The target was a DUF2285 domain-containing protein from Sphingomonadales.

Target sequence: MIAVERRAPEGDVVVDYDRRHLTLYAALLAAADAGRAWQDAATSLMRLDVTERDAEACWRSHLERARWIVGDGLGIAIDAFNARRPEIKVE

Starting antibody Fv, numbered sequentially along each chain: VH: EVQLVQSGAEVKKPGESLKISCKGSGYTDTDQGIGWVRQMPGKGLEWMGDIYLSNSNTYYSEKFKVQVTISADKSISTAYLQWSSLKASDTAMYYCARADEDGPYALDYWGQGTLVTVSS VL: DIVMTQTPLSLSVTPGQPASISCRSSQSLSEALFARLLHWYLQKPGQSPQLLIYELSKRFEGVPDRFSGSGSGTDFTLKISRVEAEDVGVYYCMQNFYFFFTFGQGTKVEIK

Predicted complex (target, then binder):
């Protein structure tokens, strides 16, 4: 898993960060559905130090992003993930 | 062209240490992962763990997390799989494969395999 | 941990006939988007595994269009519309939608 930023992306556009963290979003949703404590999910899935002041906000922002991706943002996400990578132009 | 070239076959005795390698070429190593997969004789594929070269983040299957160490040297695009004390049950084929994080999240290119034989 | 269960474990097919391999996950990701974290591999006799189908249904480079993948929820299927001699080998599904990769047990396809 590539690096986790302090906050997940915001807004109504799926960005490259979302594409790169799709498997993290799936894992966070599954942990929440299973009733796992945020400290456990943040440590095991995000490698956060839960004693740091910012850790809960980091976890929450990513979980909320994951919920948007599968909820209100689902149509946008499907379109974005169905798009092919731009062709590299050869000059 | 993407290539993963693994170190050669090994014949070892129980209790010996071993470090095998997987060298990648033909791609940038940023945001790329190298996974290790075991195949015991006549058996299926088992994911052991992976390492992401950009940040050295390493992830282990629960089954293997205390049995092996996965490491990398980013400067030579090489990942390693290491045992501190081999057992006869470690006899298997070991593959490395690239985990492409920009697309399918699949193991898209595979090395040729390293056969490890551990016997008395 | 997620267990991926394949059926059948062995399949003997007359050349030119269709084949179908099922893969079931022990836990559902209820969202259609996450089915894209399901992939299929073929290991031909004496060879390394090779990626066959990625992101549920996309054929990897060089894979013939007689191969197709589909599924949702817990149930995923690989189909070969007309089996050829070169298709012999062991087929594996793989998932990474719980952060870690998990292979099915494999389905051996033989020509009879």
């Amino acid at each position: 898993m590539i690096a986790v930023e302090r906050r997940a992306p915001e807004g109504d556009v799926v960005v490259d960060y979302d594409r790169r963290h799709l498997t993290l979003y799936a894992a966070l949703l599954a942990a929440a559905d299973a009733g796992r404590a945020w400290q456990d999910a943040a440590t095991s899935l995000m490698r956060l130090d839960v004693t740091e002041r910012d850790a809960e906000a980091c976890w929450r922002s990513h979980l909320e992003r994951a919920r948007w991706i599968v909820g209100d943002g689902l149509g946008i996400a499907i379109d974005a993930f169905n798009a092919r990578r731009p062709e590299i132009k050869v000059e | 062209e993407v290539q993963l070239v693994q170190s050669g076959a090994e014949v070892k005795k129980p209790g010996e240490s071993l470090k095998i390698s997987c060298k990648g070429s033909g791609y940038t190593d940023t945001d790329q992962g190298i996974g290790w997969v075991r195949q015991m004789p006549g058996k299926g594929l088992e994911w052991m763990g992976d390492i992401y070269l950009s940040n050295s983040n390493t992830y282990y299957s629960e089954k293997f997390k205390v049995q092996v160490t996965i490491s990398a040297d980013k400067s030579i695009s090489t990942a390693y799989l290491q045992w501190s004390s081999l057992k006869a049950s470690d006899t298997a084929m070991y593959y490395c494969a690239r985990a492409d994080e920009d697309g399918p999240y699949a193991l898209d290119y595979w090395g040729q395999g390293t056969l490890v034989t551990v016997s008395s | 941990d997620i267990v991926m269960t394949q059926t059948p474990l062995s399949l003997s097919v007359t050349p030119g006939q269709p084949a179908s391999i099922s893969c079931r996950s022990s836990q559902s990701l209820s969202e259609a988007l996450f089915a894209r974290l399901l992939h299929w591999y073929l290991q031909k006799p004496g060879q390394s595994p090779q990626l066959l189908i990625y992101e549920l249904s996309k054929r990897f480079e060089g894979v013939p269009d007689r191969f197709s993948g589909s599924g949702s929820g817990t149930d995923f299927t690989l189909k070969i519309s007309r089996v050829e001699a070169e298709d012999v080998g062991v087929y594996y599904c793989m998932q990474n939608f719980y952060f870690f990769f998990t292979f099915g047990q494999g389905t051996k396809v033989e020509i009879k």

All structures and binding effects described here came from computation, not measurement.

## Variant 1: VH D102->E

VH D102->E, within CDR-H3, was predicted to disfavor binding. The aspartate had only grazed target R19, R20 and R85, and with glutamate the binder could not be placed reliably on the target. Both residues offer a negative charge to these arginines, so the extra length of glutamate may have been the difficulty. The starting design remained the baseline.

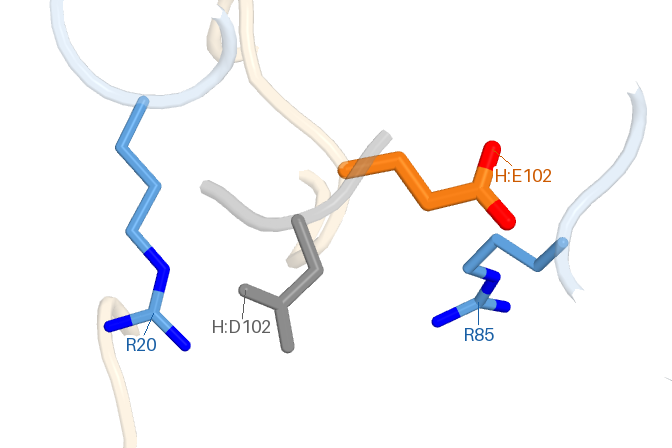
VH D102->E overlaid on the earlier pose near target R20 and R85, with the old side chain gray, the new one orange and target residues blue. In every panel, a dashed line is a polar contact in that particular model; the text counts only contacts that most of the models share.

## Variant 2: VL E31->H

When VL E31->H was applied in CDR-L1, predicted binding went up. Glutamate had rested against target V70, whereas histidine reached both V70 and L74. Nearby, VL L33 exchanged target L22 and A77 for L74. A largely neutral ring plausibly suited this nonpolar patch better than a carboxylate, which is costly to withdraw from water. This variant became the baseline.

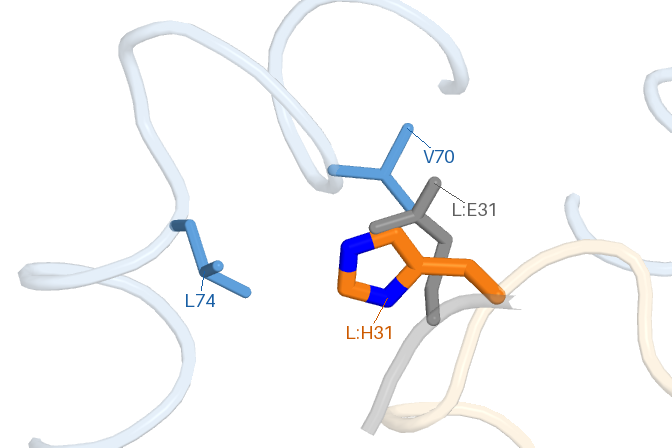
VL E31->H beside target V70 and L74.

## Variant 3: VL F97->V

The VL F97->V substitution reduced predicted affinity and was dropped. This CDR-L3 phenylalanine had made only light contact with target T23, A26 and A27, yet the valine variant had no dependable binding geometry. Those contacts explained little, although valine may have been too short to cover a surface of such small residues.

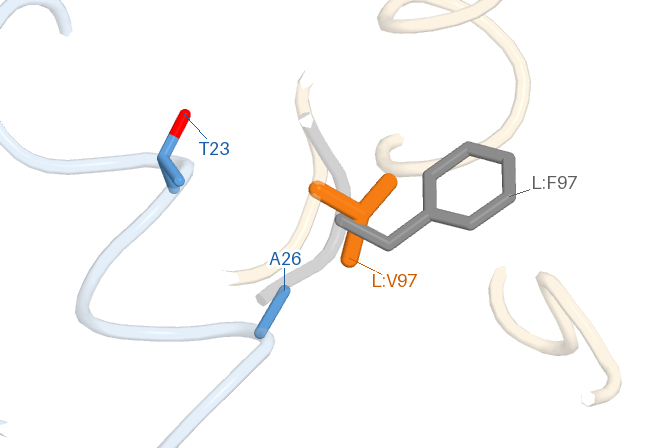
VL F97->V near target T23 and A26.

## Variant 4: VH G103->T and Y105->T

Together, VH G103->T and Y105->T within CDR-H3 had a roughly neutral influence on predicted binding. VH Y105 had lain against target I2, R20 and T23 and hydrogen-bonded to the R20 backbone, while its replacement merely brushed R19. VH G103 had skimmed target R19, and threonine there found no lasting partner. VL Y98 also lost its contact with target A27.

The contacts did not explain why these losses cost so little. With no clear gain, the baseline was kept.

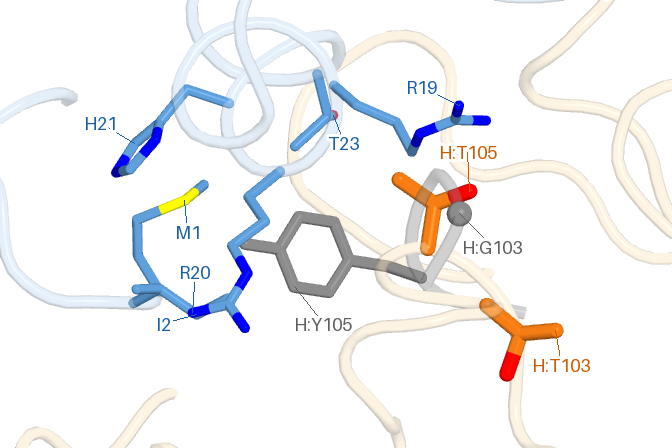
VH G103->T and Y105->T with target I2, R19, R20, T23 and their neighbors.

## Variant 5: VL Y98->W

With VL Y98->W applied, predicted binding went down sharply. The CDR-L3 tyrosine had packed against target A27 and A30, but no trustworthy complex emerged with tryptophan. Alanines let a ring approach a helix closely, and the larger indole may not have fitted there. Losing the tyrosine hydroxyl could also have mattered. The baseline kept tyrosine.

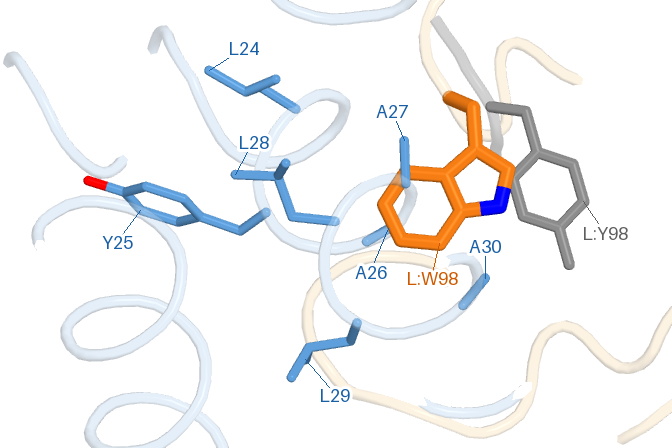
VL Y98->W overlaid on the earlier pose beside target L24 through A30.

## Variant 6: VL L33->I and N96->V

The paired VL L33->I and N96->V substitutions enhanced predicted affinity. In CDR-L1, leucine had touched target L74 and F81, and isoleucine now nestled among L22, A77, I78 and F81. In CDR-L3, valine grazed target T23 just as asparagine had.

Elsewhere, VL F34 gained target Y25, VL F97 gained target A27, and VH N57 formed a hydrogen bond to the target M1 backbone. VL H31 and Y98 let go of target L74 and A30, respectively. Isoleucine branches closer to the backbone than leucine and may have fitted the hydrophobic patch better, but neither mutation was tested alone. Both entered the baseline.

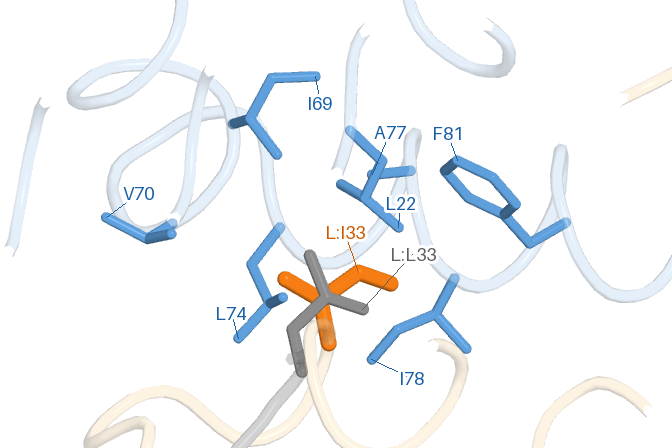
VL L33->I among target residues including L22, L74, A77, I78 and F81.

## Variant 7: VL L37->I and K58->H

VL L37->I in CDR-L1, combined with VL K58->H in CDR-L2, was predicted to disfavor binding strongly. The leucine had packed against target L22 and T23. The lysine had donated a hydrogen bond to the target F81 backbone, despite lying near the similarly charged R19.

The variant could not be positioned with confidence. Histidine may have lacked the reach of lysine, or the altered branching at VL 37 may have spoiled its packing. Neither mutation was retained.

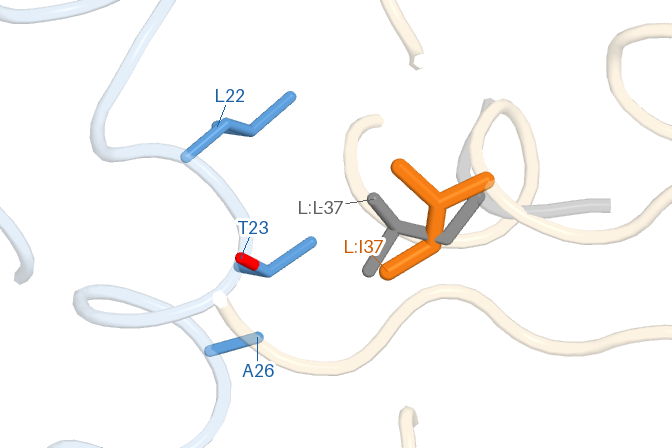
VL L37->I next to target L22, T23 and A26.

## Variant 8: VL R36->D and Y98->S

When VL R36->D and Y98->S were applied, predicted binding fell steeply. VL R36 in CDR-L1 had leaned on target F81 and hydrogen-bonded to N82. In this baseline, VL Y98 packed against target L45, bonded to the backbones of S44 and L45, and used its own backbone to bond to T23.

No reliable arrangement was found for the variant. Both replacements were much shorter, and one reversed a charge, so either could have removed useful interactions. The baseline stood.

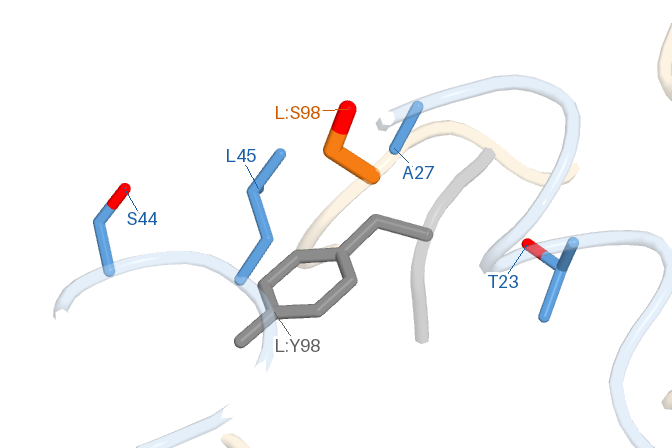
VL Y98->S overlaid on the earlier pose with target T23, A27, S44 and L45.

## Variant 9: VL H31->E and L38->R

The VL H31->E and L38->R substitutions in CDR-L1 lowered predicted affinity, and both were discarded. VL 31 touched target V70 with either side chain, and VL 38 had no persistent target contact before or after. VH Y109 gained a contact with target I88.

Since variant 2 had favored histidine at VL 31, restoring glutamate probably contributed to the decline. An indirect effect of the new arginine could not be excluded.

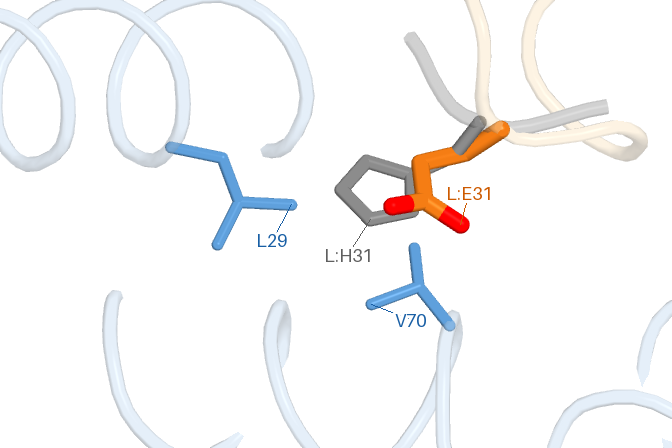
VL H31->E beside target L29 and V70.

## Variant 10: VL F34->W and L37->T

VL F34->W and L37->T within CDR-L1 heavily disfavored modelled binding. The phenylalanine had sat among target L22, Y25, A26, L29 and V70, with the leucine alongside on L22 and T23. The variant's placement was uncertain, leaving its contacts unknown. Tryptophan might have crowded this hydrophobic site, while threonine would have offered less nonpolar surface. The baseline was unchanged.

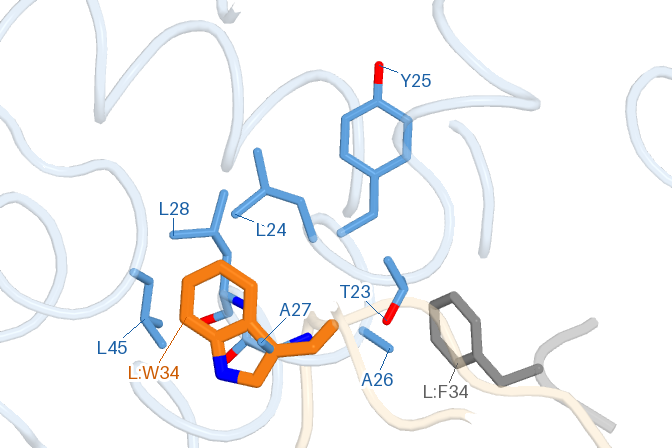
VL F34->W overlaid on the earlier pose with target T23 through L28 and L45.

## Variant 11: VH D102->S and VL V96->I

Once VH D102->S and VL V96->I were applied, predicted binding dropped substantially. The backbone of VH D102 had hydrogen-bonded to target R19, which serine only brushed. At VL 96, isoleucine kept the same faint contact with target T23. VH Y105 lost its packing against target R20, while VL F99 gained target I2.

Removing a negative charge beside the target's arginines was a plausible cause, although the added bulk at VL 96 could have shared the responsibility. Neither mutation went forward.

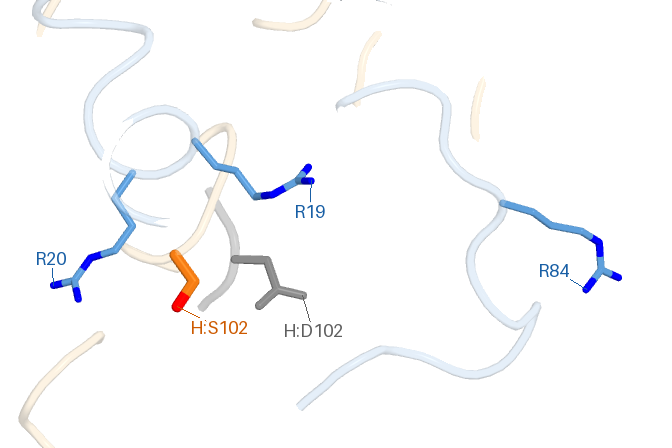
VH D102->S near target R19, R20 and R84.

## Variant 12: VL F34->R

The VL F34->R substitution greatly reduced predicted affinity. Phenylalanine had contacted target L22, Y25, A26, L29 and V70, whereas arginine gave no convincing bound structure. Unlike variant 10, this one isolated the position. The likely problem was placing a charged group in a nonpolar site with no acidic partner. The baseline kept phenylalanine.

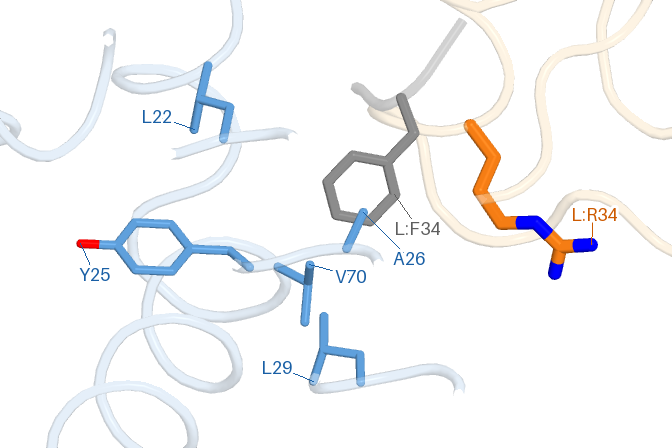
VL F34->R among target L22, Y25, A26, L29 and V70.

## Variant 13: VH N55->D and P104->E

VH N55->D in CDR-H2, together with VH P104->E in CDR-H3, was predicted to favor binding. Asparagine had hydrogen-bonded to the target M1 backbone, and aspartate packed against M1 instead. At VH 104, glutamate preserved the contact that proline had made with target L22.

Contacts around the target's N-terminus shifted. VH N57 and Y59 gave up their bonds to the M1 backbone and packed against I2, with VH Y59 also losing its packing on M1. VH E101 gained a bond to that backbone. Added negative charge may have complemented the N-terminus or the target's arginines, though no new salt bridge appeared and the two effects could not be separated. Both mutations joined the baseline.

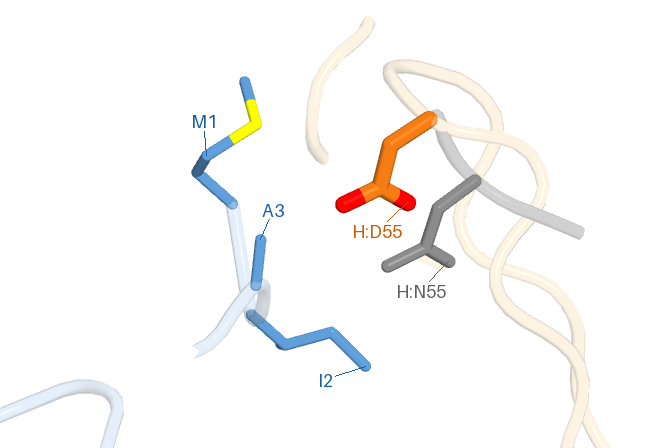
VH N55->D beside target M1, I2 and A3.

## Variant 14: VH Y27->D and VL F34->V

When VH Y27->D and VL F34->V were applied, predicted binding went far down. VH Y27 in CDR-H1 had no stable target contact, while VL F34 still occupied the site lined by target L22, Y25, A26, L29 and V70. The variant yielded no well-defined complex.

Valine is hydrophobic but may have been too small to fill that site. Replacing the tyrosine could also have disturbed CDR-H1 from within. Both mutations were set aside.

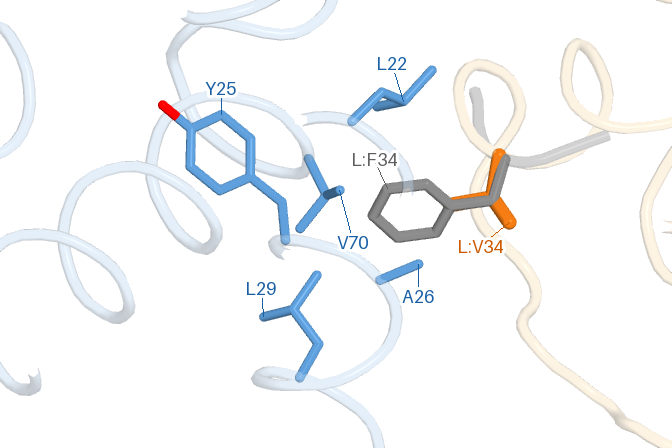
VL F34->V with target L22, Y25, A26, L29 and V70.

## Variant 15: VH Q32->T

The VH Q32->T substitution was about neutral with respect to predicted affinity. Neither residue at this CDR-H1 position engaged the target consistently, which probably accounted for the tolerance. VH T30 gained a backbone hydrogen bond with target M1, VH E101 packed against M1, and VL I33 reached target I69, all without clear benefit. The baseline retained glutamine.

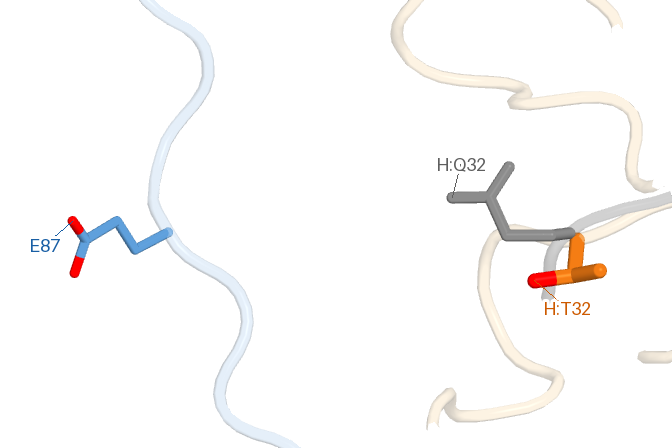
VH Q32->T with target E87.

## Variant 16: VH E104->L and VL K58->R

VH E104->L and VL K58->R, within CDR-H3 and CDR-L2, favored modelled binding. Glutamate had packed only against target L22, whereas leucine also met R19 and F81. Arginine kept lysine's hydrogen bond to the target F81 backbone and added one to the R84 backbone, though it lay close to the positive R19.

VH E101 gained packing against target I2, VH D102 a backbone hydrogen bond to target R19, and VL framework residue Y54 a contact with target P86. VL Y98 lost its packing on target S44, and VL F99 lost its interactions with target T23. Broader nonpolar packing and arginine's additional hydrogen-bond donors were both plausible sources of the gain. Both mutations were carried forward.

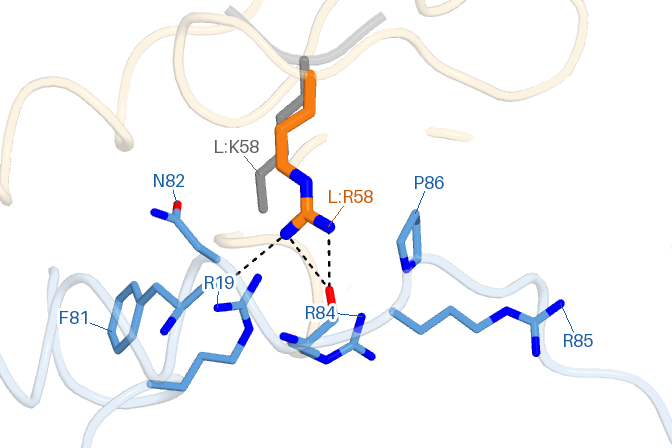
VL K58->R near target R19, F81, N82, R84, R85 and P86.

## The final design

Variant 16 was the best design overall, with a confidently modelled interface and far better predicted binding than the start. It carried VH N55->D and P104->L (by way of glutamate), along with VL E31->H, L33->I, K58->R and N96->V.

Final sequence: VH: EVQLVQSGAEVKKPGESLKISCKGSGYTDTDQGIGWVRQMPGKGLEWMGDIYLSDSNTYYSEKFKVQVTISADKSISTAYLQWSSLKASDTAMYYCARADEDGLYALDYWGQGTLVTVSS VL: DIVMTQTPLSLSVTPGQPASISCRSSQSLSHAIFARLLHWYLQKPGQSPQLLIYELSRRFEGVPDRFSGSGSGTDFTLKISRVEAEDVGVYYCMQVFYFFFTFGQGTKVEIK

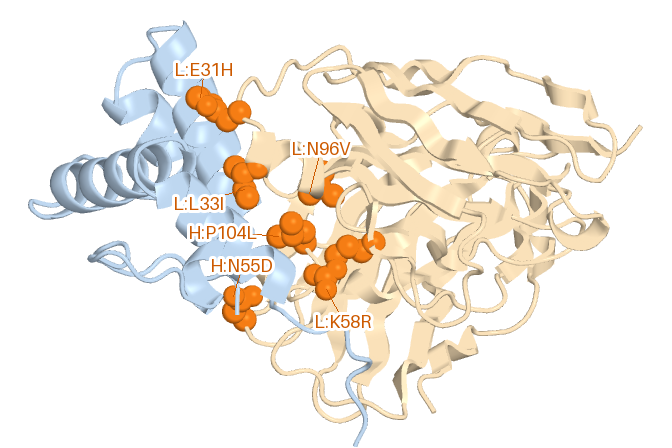
The final complex, with the target pale blue, the binder pale orange and side chains that differ from the start as orange spheres.

## What this target wanted from a binder

The predictions favored closely fitted nonpolar and aromatic side chains against the target's helices. These included phenylalanine at VL 34 among target L22, Y25, A26, L29 and V70, phenylalanine at VL 97 over target A26, A27 and A30, and tyrosine at VL 98 against target L24 and L45. Single mutations supported each of these, as well as histidine over glutamate at VL 31. Isoleucine at VL 33, valine at VL 96 and leucine at VH 104 extended the nonpolar surface, though their support came only from paired mutations.

Around that core, the favored design placed acidic residues near the target's positive groups. VH D31 and D102 formed salt bridges with target R20, VH D102 also paired with target R84, and VH D55 and E101 met the N-terminal segment. Long hydrogen-bond donors, VL R36 and R58, reached target N82 and the neighboring backbone.

The predictions argued against arginine at VL 34, glutamate at VL 31, shrinking VL F97, enlarging VL Y98 and lengthening VH D102. Less directly, paired mutations cautioned against resizing VL F34, altering VL L37, shortening the basic residues at VL 36 and 58, and removing the charge at VH 102.